Side chains at the interface of a minibinder and an IS200-like transposase

A phenylalanine on one of the target's strands stood at the center of this site, ringed by aromatic side chains from a 64-residue minibinder. The target was a transposase IS200-like domain-containing protein from Gammaproteobacteria.

Target sequence: MDYETKSHCKYLIALHLILVVKYRKQLLIGELGQFLKATIKQLSMESDFDIEEIEIDKDHVHILMIISPKYSISQHVRNIKQLTTHKIWCYSPNLKKQFWKERTFWSDGYFVCSVGNASAETIRRYI

Starting binder: QPPPRLTFIYTADDPDELAFFDRHFEKYKEAFEKNNFETKELARIKINGKTTIILLEAVKLPPQ

Predicted structure:
Amino acid sequence: MDYETKSHCKYLIALHLILVVKYRKQLLIGELGQFLKATIKQLSMESDFDIEEIEIDKDHVHILMIISPKYSISQHVRNIKQLTTHKIWCYSPNLKKQFWKERTFWSDGYFVCSVGNASAETIRRYI
Amino acid sequence: QPPPRLTFIYTADDPDELAFFDRHFEKYKEAFEKNNFETKELARIKINGKTTIILLEAVKLPPQ
Repeated sequence: MDYETKSHCKYLIALHLILVVKYRKQLLIGELGQFLKATIKQLSMESDFDIEEIEIDKDHVHILMIISPKYSISQHVRNIKQLTTHKIWCYSPNLKKQFWKERTFWSDGYFVCSVGNASAETIRRYI
Repeated sequence: QPPPRLTFIYTADDPDELAFFDRHFEKYKEAFEKNNFETKELARIKINGKTTIILLEAVKLPPQ
């Protein structure tokens, strides 16, 4: 892929990230689901990572992303959670009211898999 | 050169979230073992009496 050499980076790290909506609420449907997908793509345009795939499924999101090894996984996860929560609260004040005690839209946990080039196709089948 | 290796990390604060991620890993395990990887759980640590952190790896087996 031509993008792998664009920034003089010889090594690319593919990550499969799963984030789960707080309490596994099935909220990622319709307009909110589409808004979240667009929001995550917009964040990548302003950040040092690329989005390969995004798959949204009612109560969780799958993100296949490519990063340089200079940034920690936990920093990316924290940043994505914080920025998407802010955007969701702005988009839907009614959802913010439903989460009135919560600082975040997301559960506290996450699932991440770092993948090599040979494994990327296997990961894509699950998205 | 070392064989291809994947690292899986997940965290969960409650049993339902933990079960969800455990089940999701089982799907990965099945797919990777079909592709000549061996999977192993390296750690399962509970901190602050609340958060469980799980670390796993999949390593490509040598050619047969």

That phenylalanine was F111. The binder's first strand paired with the target strand carrying it, while the binder's first helix covered the neighboring surface. All structures, and all judgments of whether binding rose, fell or held, were computed rather than measured. Each trial began from the best design so far, which we called the baseline.

Trial 1. We began with T11→S and Y28→F. Binder T11 made a backbone hydrogen bond with target Y110, while Y28 hydrogen-bonded to target H16 and touched F111 and I123. What the pair did to predicted binding was reduce it. The variant had no reliable pose. Serine may have supported the strand less well, or the tyrosine hydroxyl may have helped here, but the effects could not be separated.

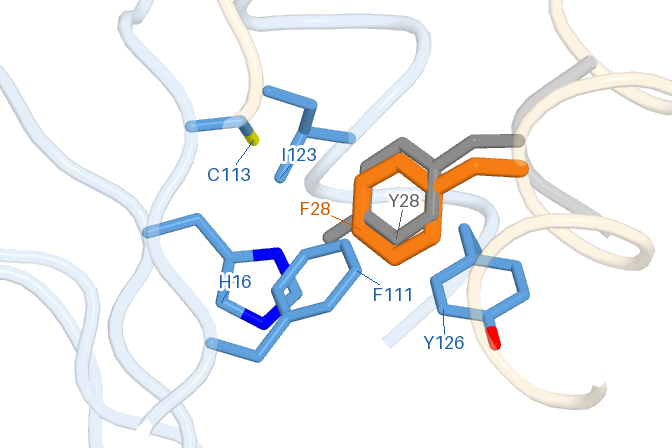
Y28→F near target H16, F111 and I123, with the old side chain gray, the new one orange and target residues blue. Dashes in these pictures mark polar contacts in a single prediction; the discussion ignores those that don't recur across predictions.

Trial 2. L6→I changed a first-strand leucine lying against target C113, S114, V115 and S119. The computed verdict was neutral, so the baseline stayed. Isoleucine kept only S119, while binder P4 picked up target A118, suggesting that this end of the strand had some freedom.

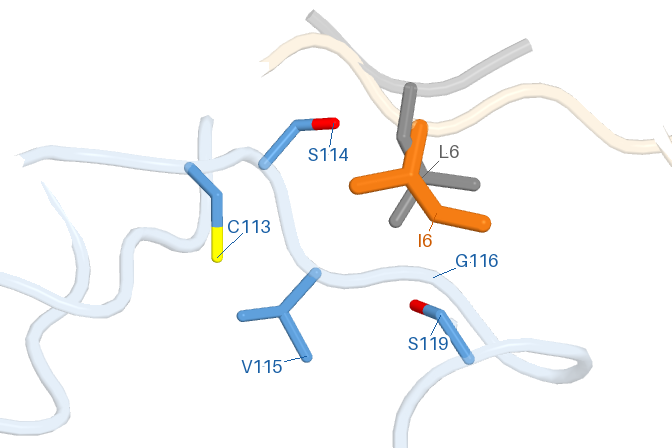
L6→I beside target C113, S114, V115 and S119.

Trial 3. F21→W enlarged a helix residue seated among target I18, V20, G109, Y110 and F111. The variant was predicted to bind worse. It could not be placed with confidence, perhaps because the double ring was too large for a space that fitted phenylalanine.

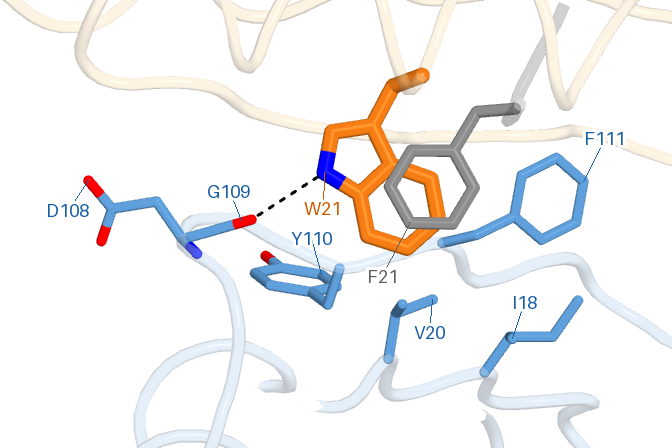
F21→W among target I18, V20, Y110 and F111.

Trial 4. F21→I and Y28→V replaced two helix aromatics, the first touching target I18, V20 and F111, the second H16, F111 and I123. Our model suggested that together they hindered recognition of the target. No dependable pose emerged. Both replacements were smaller and beta-branched, which could have cost packing or helix stability at either position.

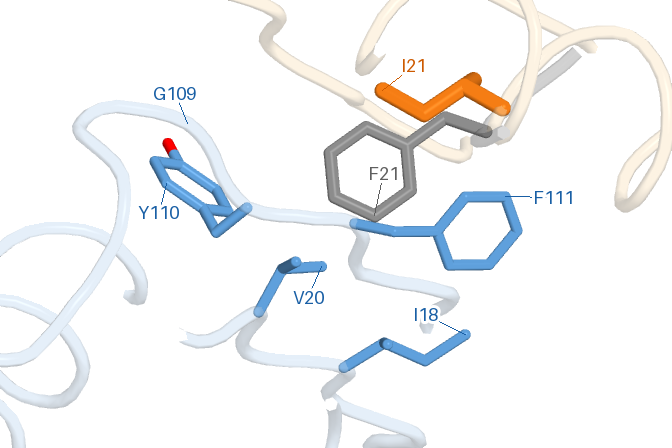
F21→I, laid onto the earlier design's pose, with target I18, V20 and F111.

Trial 5. Y10→F removed the hydroxyl from a first-strand ring resting on target F111. Its modelled effect was to reduce binding. The pose was uncertain, and the contacts did not explain the loss, since that hydroxyl had shown no hydrogen bond to the target.

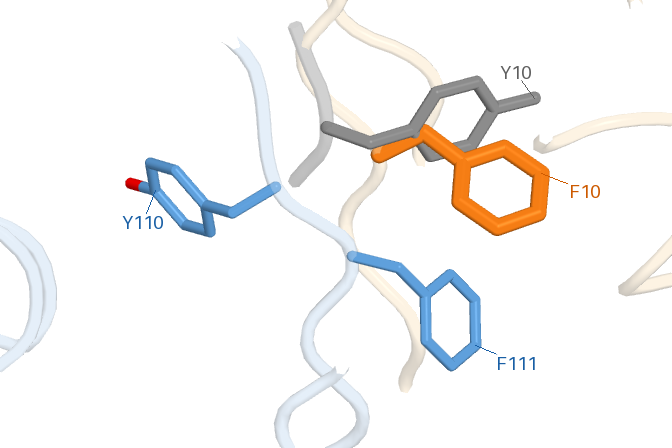
Y10→F next to target Y110 and F111.

Trial 6. F20→Y added a hydroxyl to a helix ring lying against target V20, R24 and H60. Here the predicted verdict was unfavorable. There was no trustworthy pose to inspect, but the hydroxyl may have lacked room or a hydrogen-bonding partner.

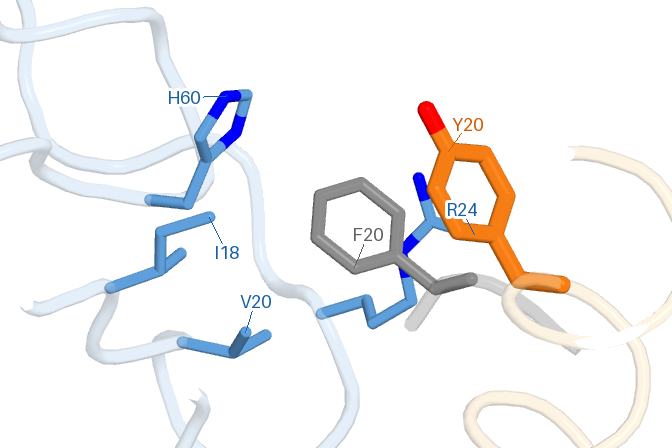
F20→Y, superimposed on the earlier pose, with target V20, R24 and H60.

Trial 7. F20→V put a small, branched side chain in place of that same ring, beside target V20, R24 and H60. This variant was expected to bind worse. Its placement was unresolved, though valine probably could not span the surface that phenylalanine had covered.

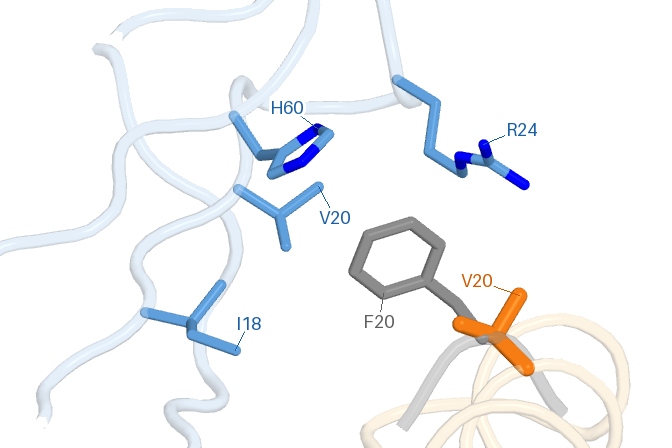
Binder F20→V, laid onto the earlier pose, facing target V20, R24 and H60.

Trial 8. Next came A31→Y in the helix and F37→L in the second strand, where the old residues only grazed target T122 and S119, respectively. The model suggested that the pair hindered recognition. It offered no firm pose, and such marginal contacts did not account for the result.

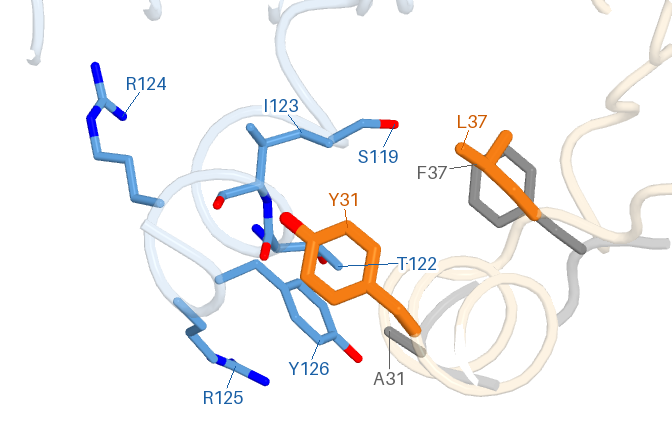
A31→Y and F37→L, overlaid on the earlier pose, near target S119, T122 and Y126.

Trial 9. F21→L exchanged the ring among target I18, V20, Y110 and F111 for an aliphatic side chain. What this did to computed binding was reduce it. No convincing pose was found. Since leucine was both hydrophobic and well suited to a helix, the missing ingredient was probably phenylalanine's size and flat shape.

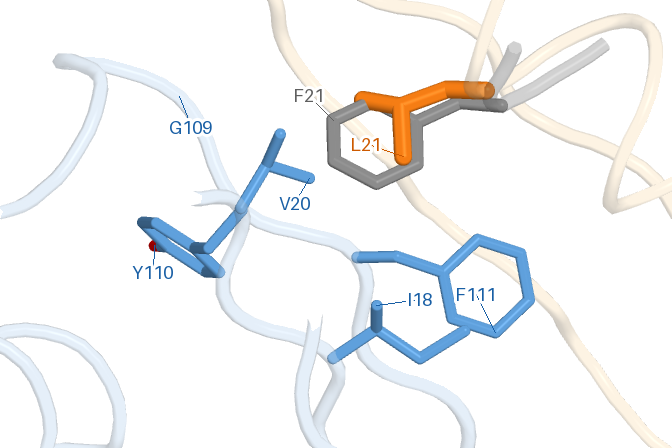
F21→L with target I18, V20, Y110 and F111.

Trial 10. H24→I replaced a helix histidine that leaned on target I18 and F111. The predicted verdict was strongly favorable, and the variant became the baseline. Isoleucine kept both partners, although binder L6, K27 and F32 lost their packing against target S114, Y126 and S119, respectively. A compact, branched side chain probably suited this nonpolar patch better than a polar imidazole ring.

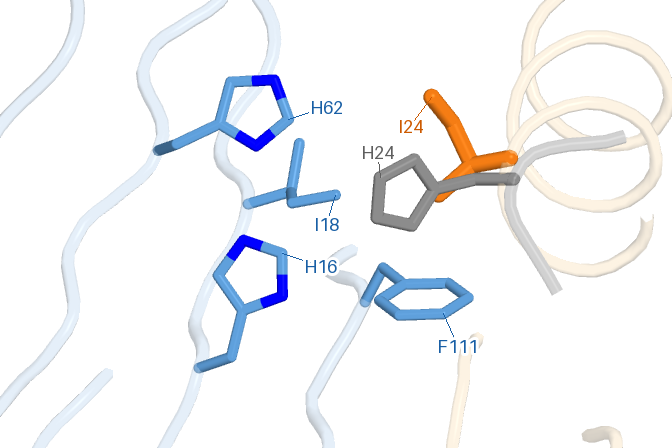
H24→I near target H16, I18, H62 and F111.

Trial 11. P4→L came with Y28→Q. Binder P4 barely reached target S119, while Y28 hydrogen-bonded to target H16 and lay against F111. The variant was predicted to bind better, and both mutations were carried forward. Binder L4 now met target T122, and Q28 kept F111 but not H16. Elsewhere, binder I9, T11 and F25 gained packing against target V112, Y110 and F111, respectively, while I24 left target I18. Replacing proline may have let the strand settle more closely, but neither mutation was tested alone.

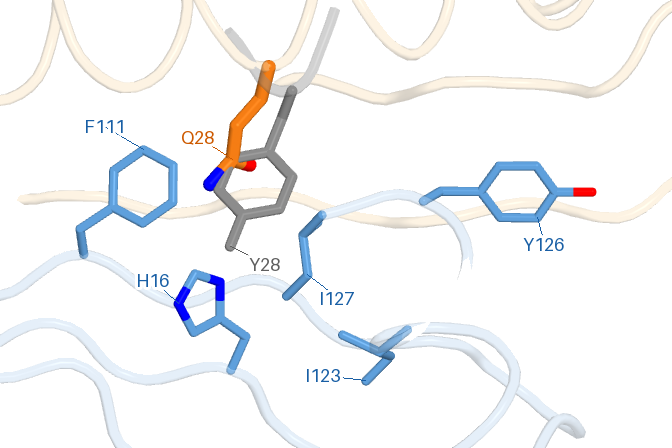
Y28→Q with target H16, F111, I123 and I127.

Trial 12. E17→V replaced a helix glutamate that hydrogen-bonded to target S107 and the backbone of G109. Our model suggested that it enhanced recognition, and it joined the baseline. Valine gave up those bonds and nestled against target V20 and R24. Binder R5 gained a backbone hydrogen bond with target G116, and L4 and T11 reached target V115 and G109. Meanwhile, binder F21 left target G109, and F25 and Q28 left F111. Nonpolar packing may have been worth more here than hydrogen bonds that required stripping water from a charge.

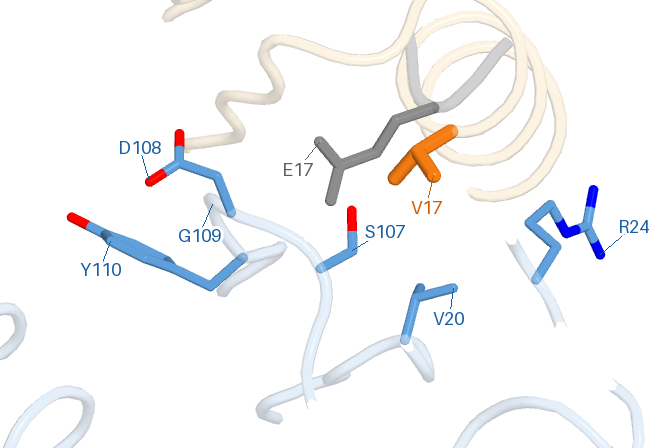
E17→V among target V20, R24, S107 and G109.

Trial 13. I24→T and F32→I altered two helix residues, one touching target I18 and F111, the other Y126 and I127. What they did to predicted binding was essentially nothing, and neither was kept. Binder T24 retained target F111 and I32 retained I127, while binder F25 and Q28 returned to F111. Those gains may have offset the losses, and threonine's branched shape may have stood in for isoleucine's.

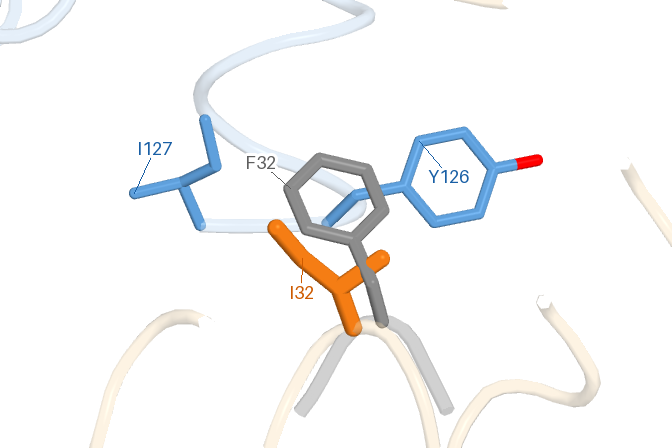
F32→I beside target Y126 and I127.

Trial 14. F21→D put a carboxylate where the ring touched target V20, Y110 and F111. The computed verdict was strongly unfavorable. The variant had no credible pose. Aspartate presumably both removed the ring's packing and brought an unpartnered charge to a hydrophobic surface.

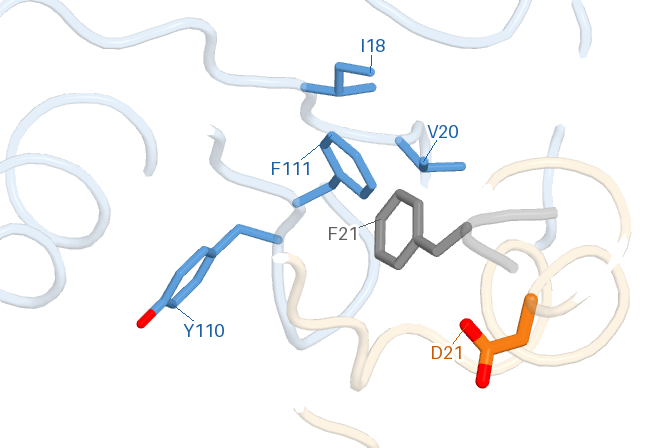
F21→D, placed on the earlier pose, with target V20, Y110 and F111.

Trial 15. K60→Y changed a third-strand lysine that only brushed target Y126. The variant was predicted to bind about as well, and the baseline stood. Tyrosine made no lasting target contact, so this position was probably peripheral. Elsewhere, the binder's helix gained contacts with target I18 and F111, while its first strand lost contacts with V115 and G116.

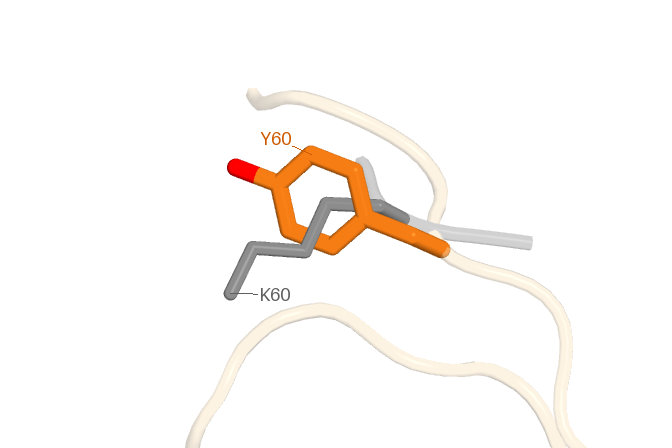
K60→Y, with the old binder laid onto the new pose and no target residue close enough to draw.

Trial 16. N35→Y enlarged a helix residue resting against target Y126. The model suggested that recognition was hardly affected, so the mutation was not retained. Tyrosine touched the same partner, while binder F21 regained target I18 and L4 lost V115. The larger ring apparently found little extra to hold.

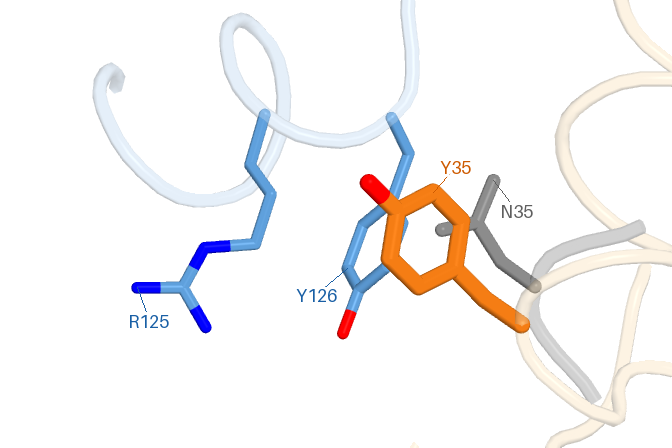
N35→Y near target R125 and Y126, with the old binder laid onto the new pose.

Trial 17. Q28→W replaced a glutamine that by then touched only target I127. It did essentially nothing to modelled binding, and glutamine stayed. Tryptophan reached target H16, I18 and F111 as well as I127, but binder L4, R5 and V17 lost their contacts with target V115, G116 and R24, respectively. Broader packing in one place was plausibly paid for in others.

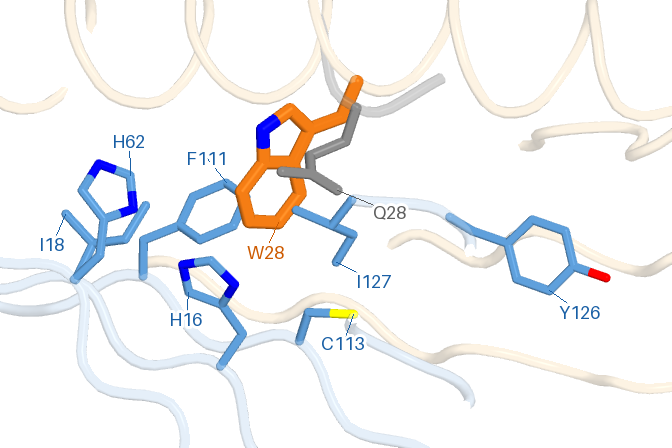
Q28→W among target H16, I18, F111 and I127.

Trial 18. R5→M changed a first-strand residue whose backbone hydrogen-bonded with target G116. The predicted verdict was neutral, leaving the baseline unchanged. Methionine made the same bond, so the main chain probably mattered more here than the side chain.

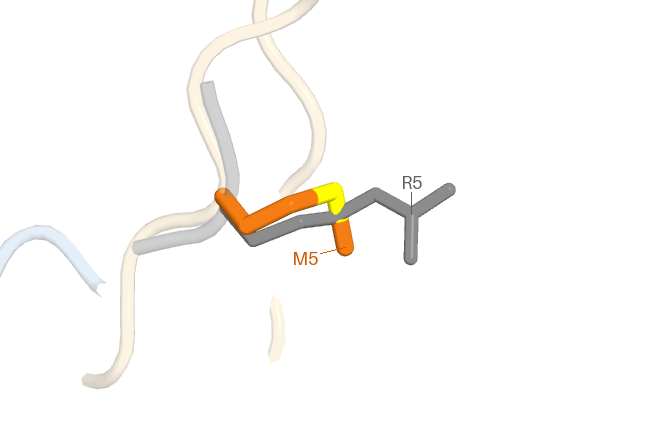
R5→M, with no target residue near enough to be shown.

The best design overall came from trial 12 and carried P4→L, E17→V, H24→I and Y28→Q. It was predicted to bind far better than the start, with a confidently modelled interface.

Final binder: QPPLRLTFIYTADDPDVLAFFDRIFEKQKEAFEKNNFETKELARIKINGKTTIILLEAVKLPPQ

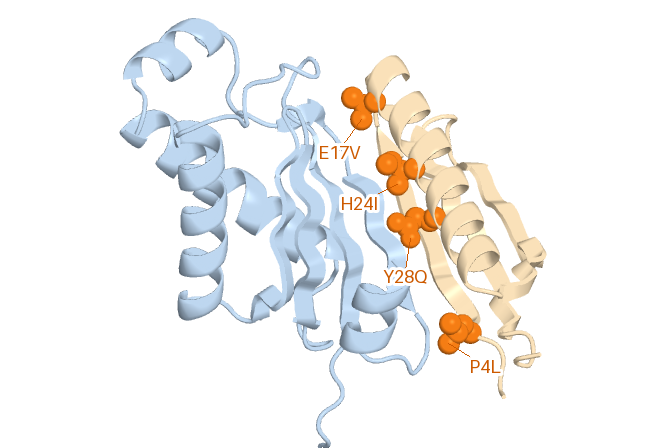
The whole final complex, with the target pale blue, the binder pale orange and the side chains that differ from the start as orange spheres.

So what did this target want? The predictions favored a binder strand paired with the target's own, with backbone hydrogen bonds from binder positions 5, 7, 9 and 11 to target G116, S114, V112 and Y110. Binder F8, Y10, F21 and I24 gathered around target F111, while binder V17 and F20 covered target V20 and R24. Farther along, binder Q28, F32, N35 and F37 met target Y126 or I127.

Among the side chains tried, the predictions favored phenylalanine at binder positions 20 and 21, tyrosine at 10, a compact branched residue at 24 and a small hydrophobic one at 17. Leucine at 4 and glutamine at 28 were favored as a pair, with tryptophan at 28 about equal. Added rings at 35 or 60 brought no predicted benefit. The changes to avoid were dropping the hydroxyl at 10, reshaping the rings at 20 and 21 and, above all, placing a negative charge at 21.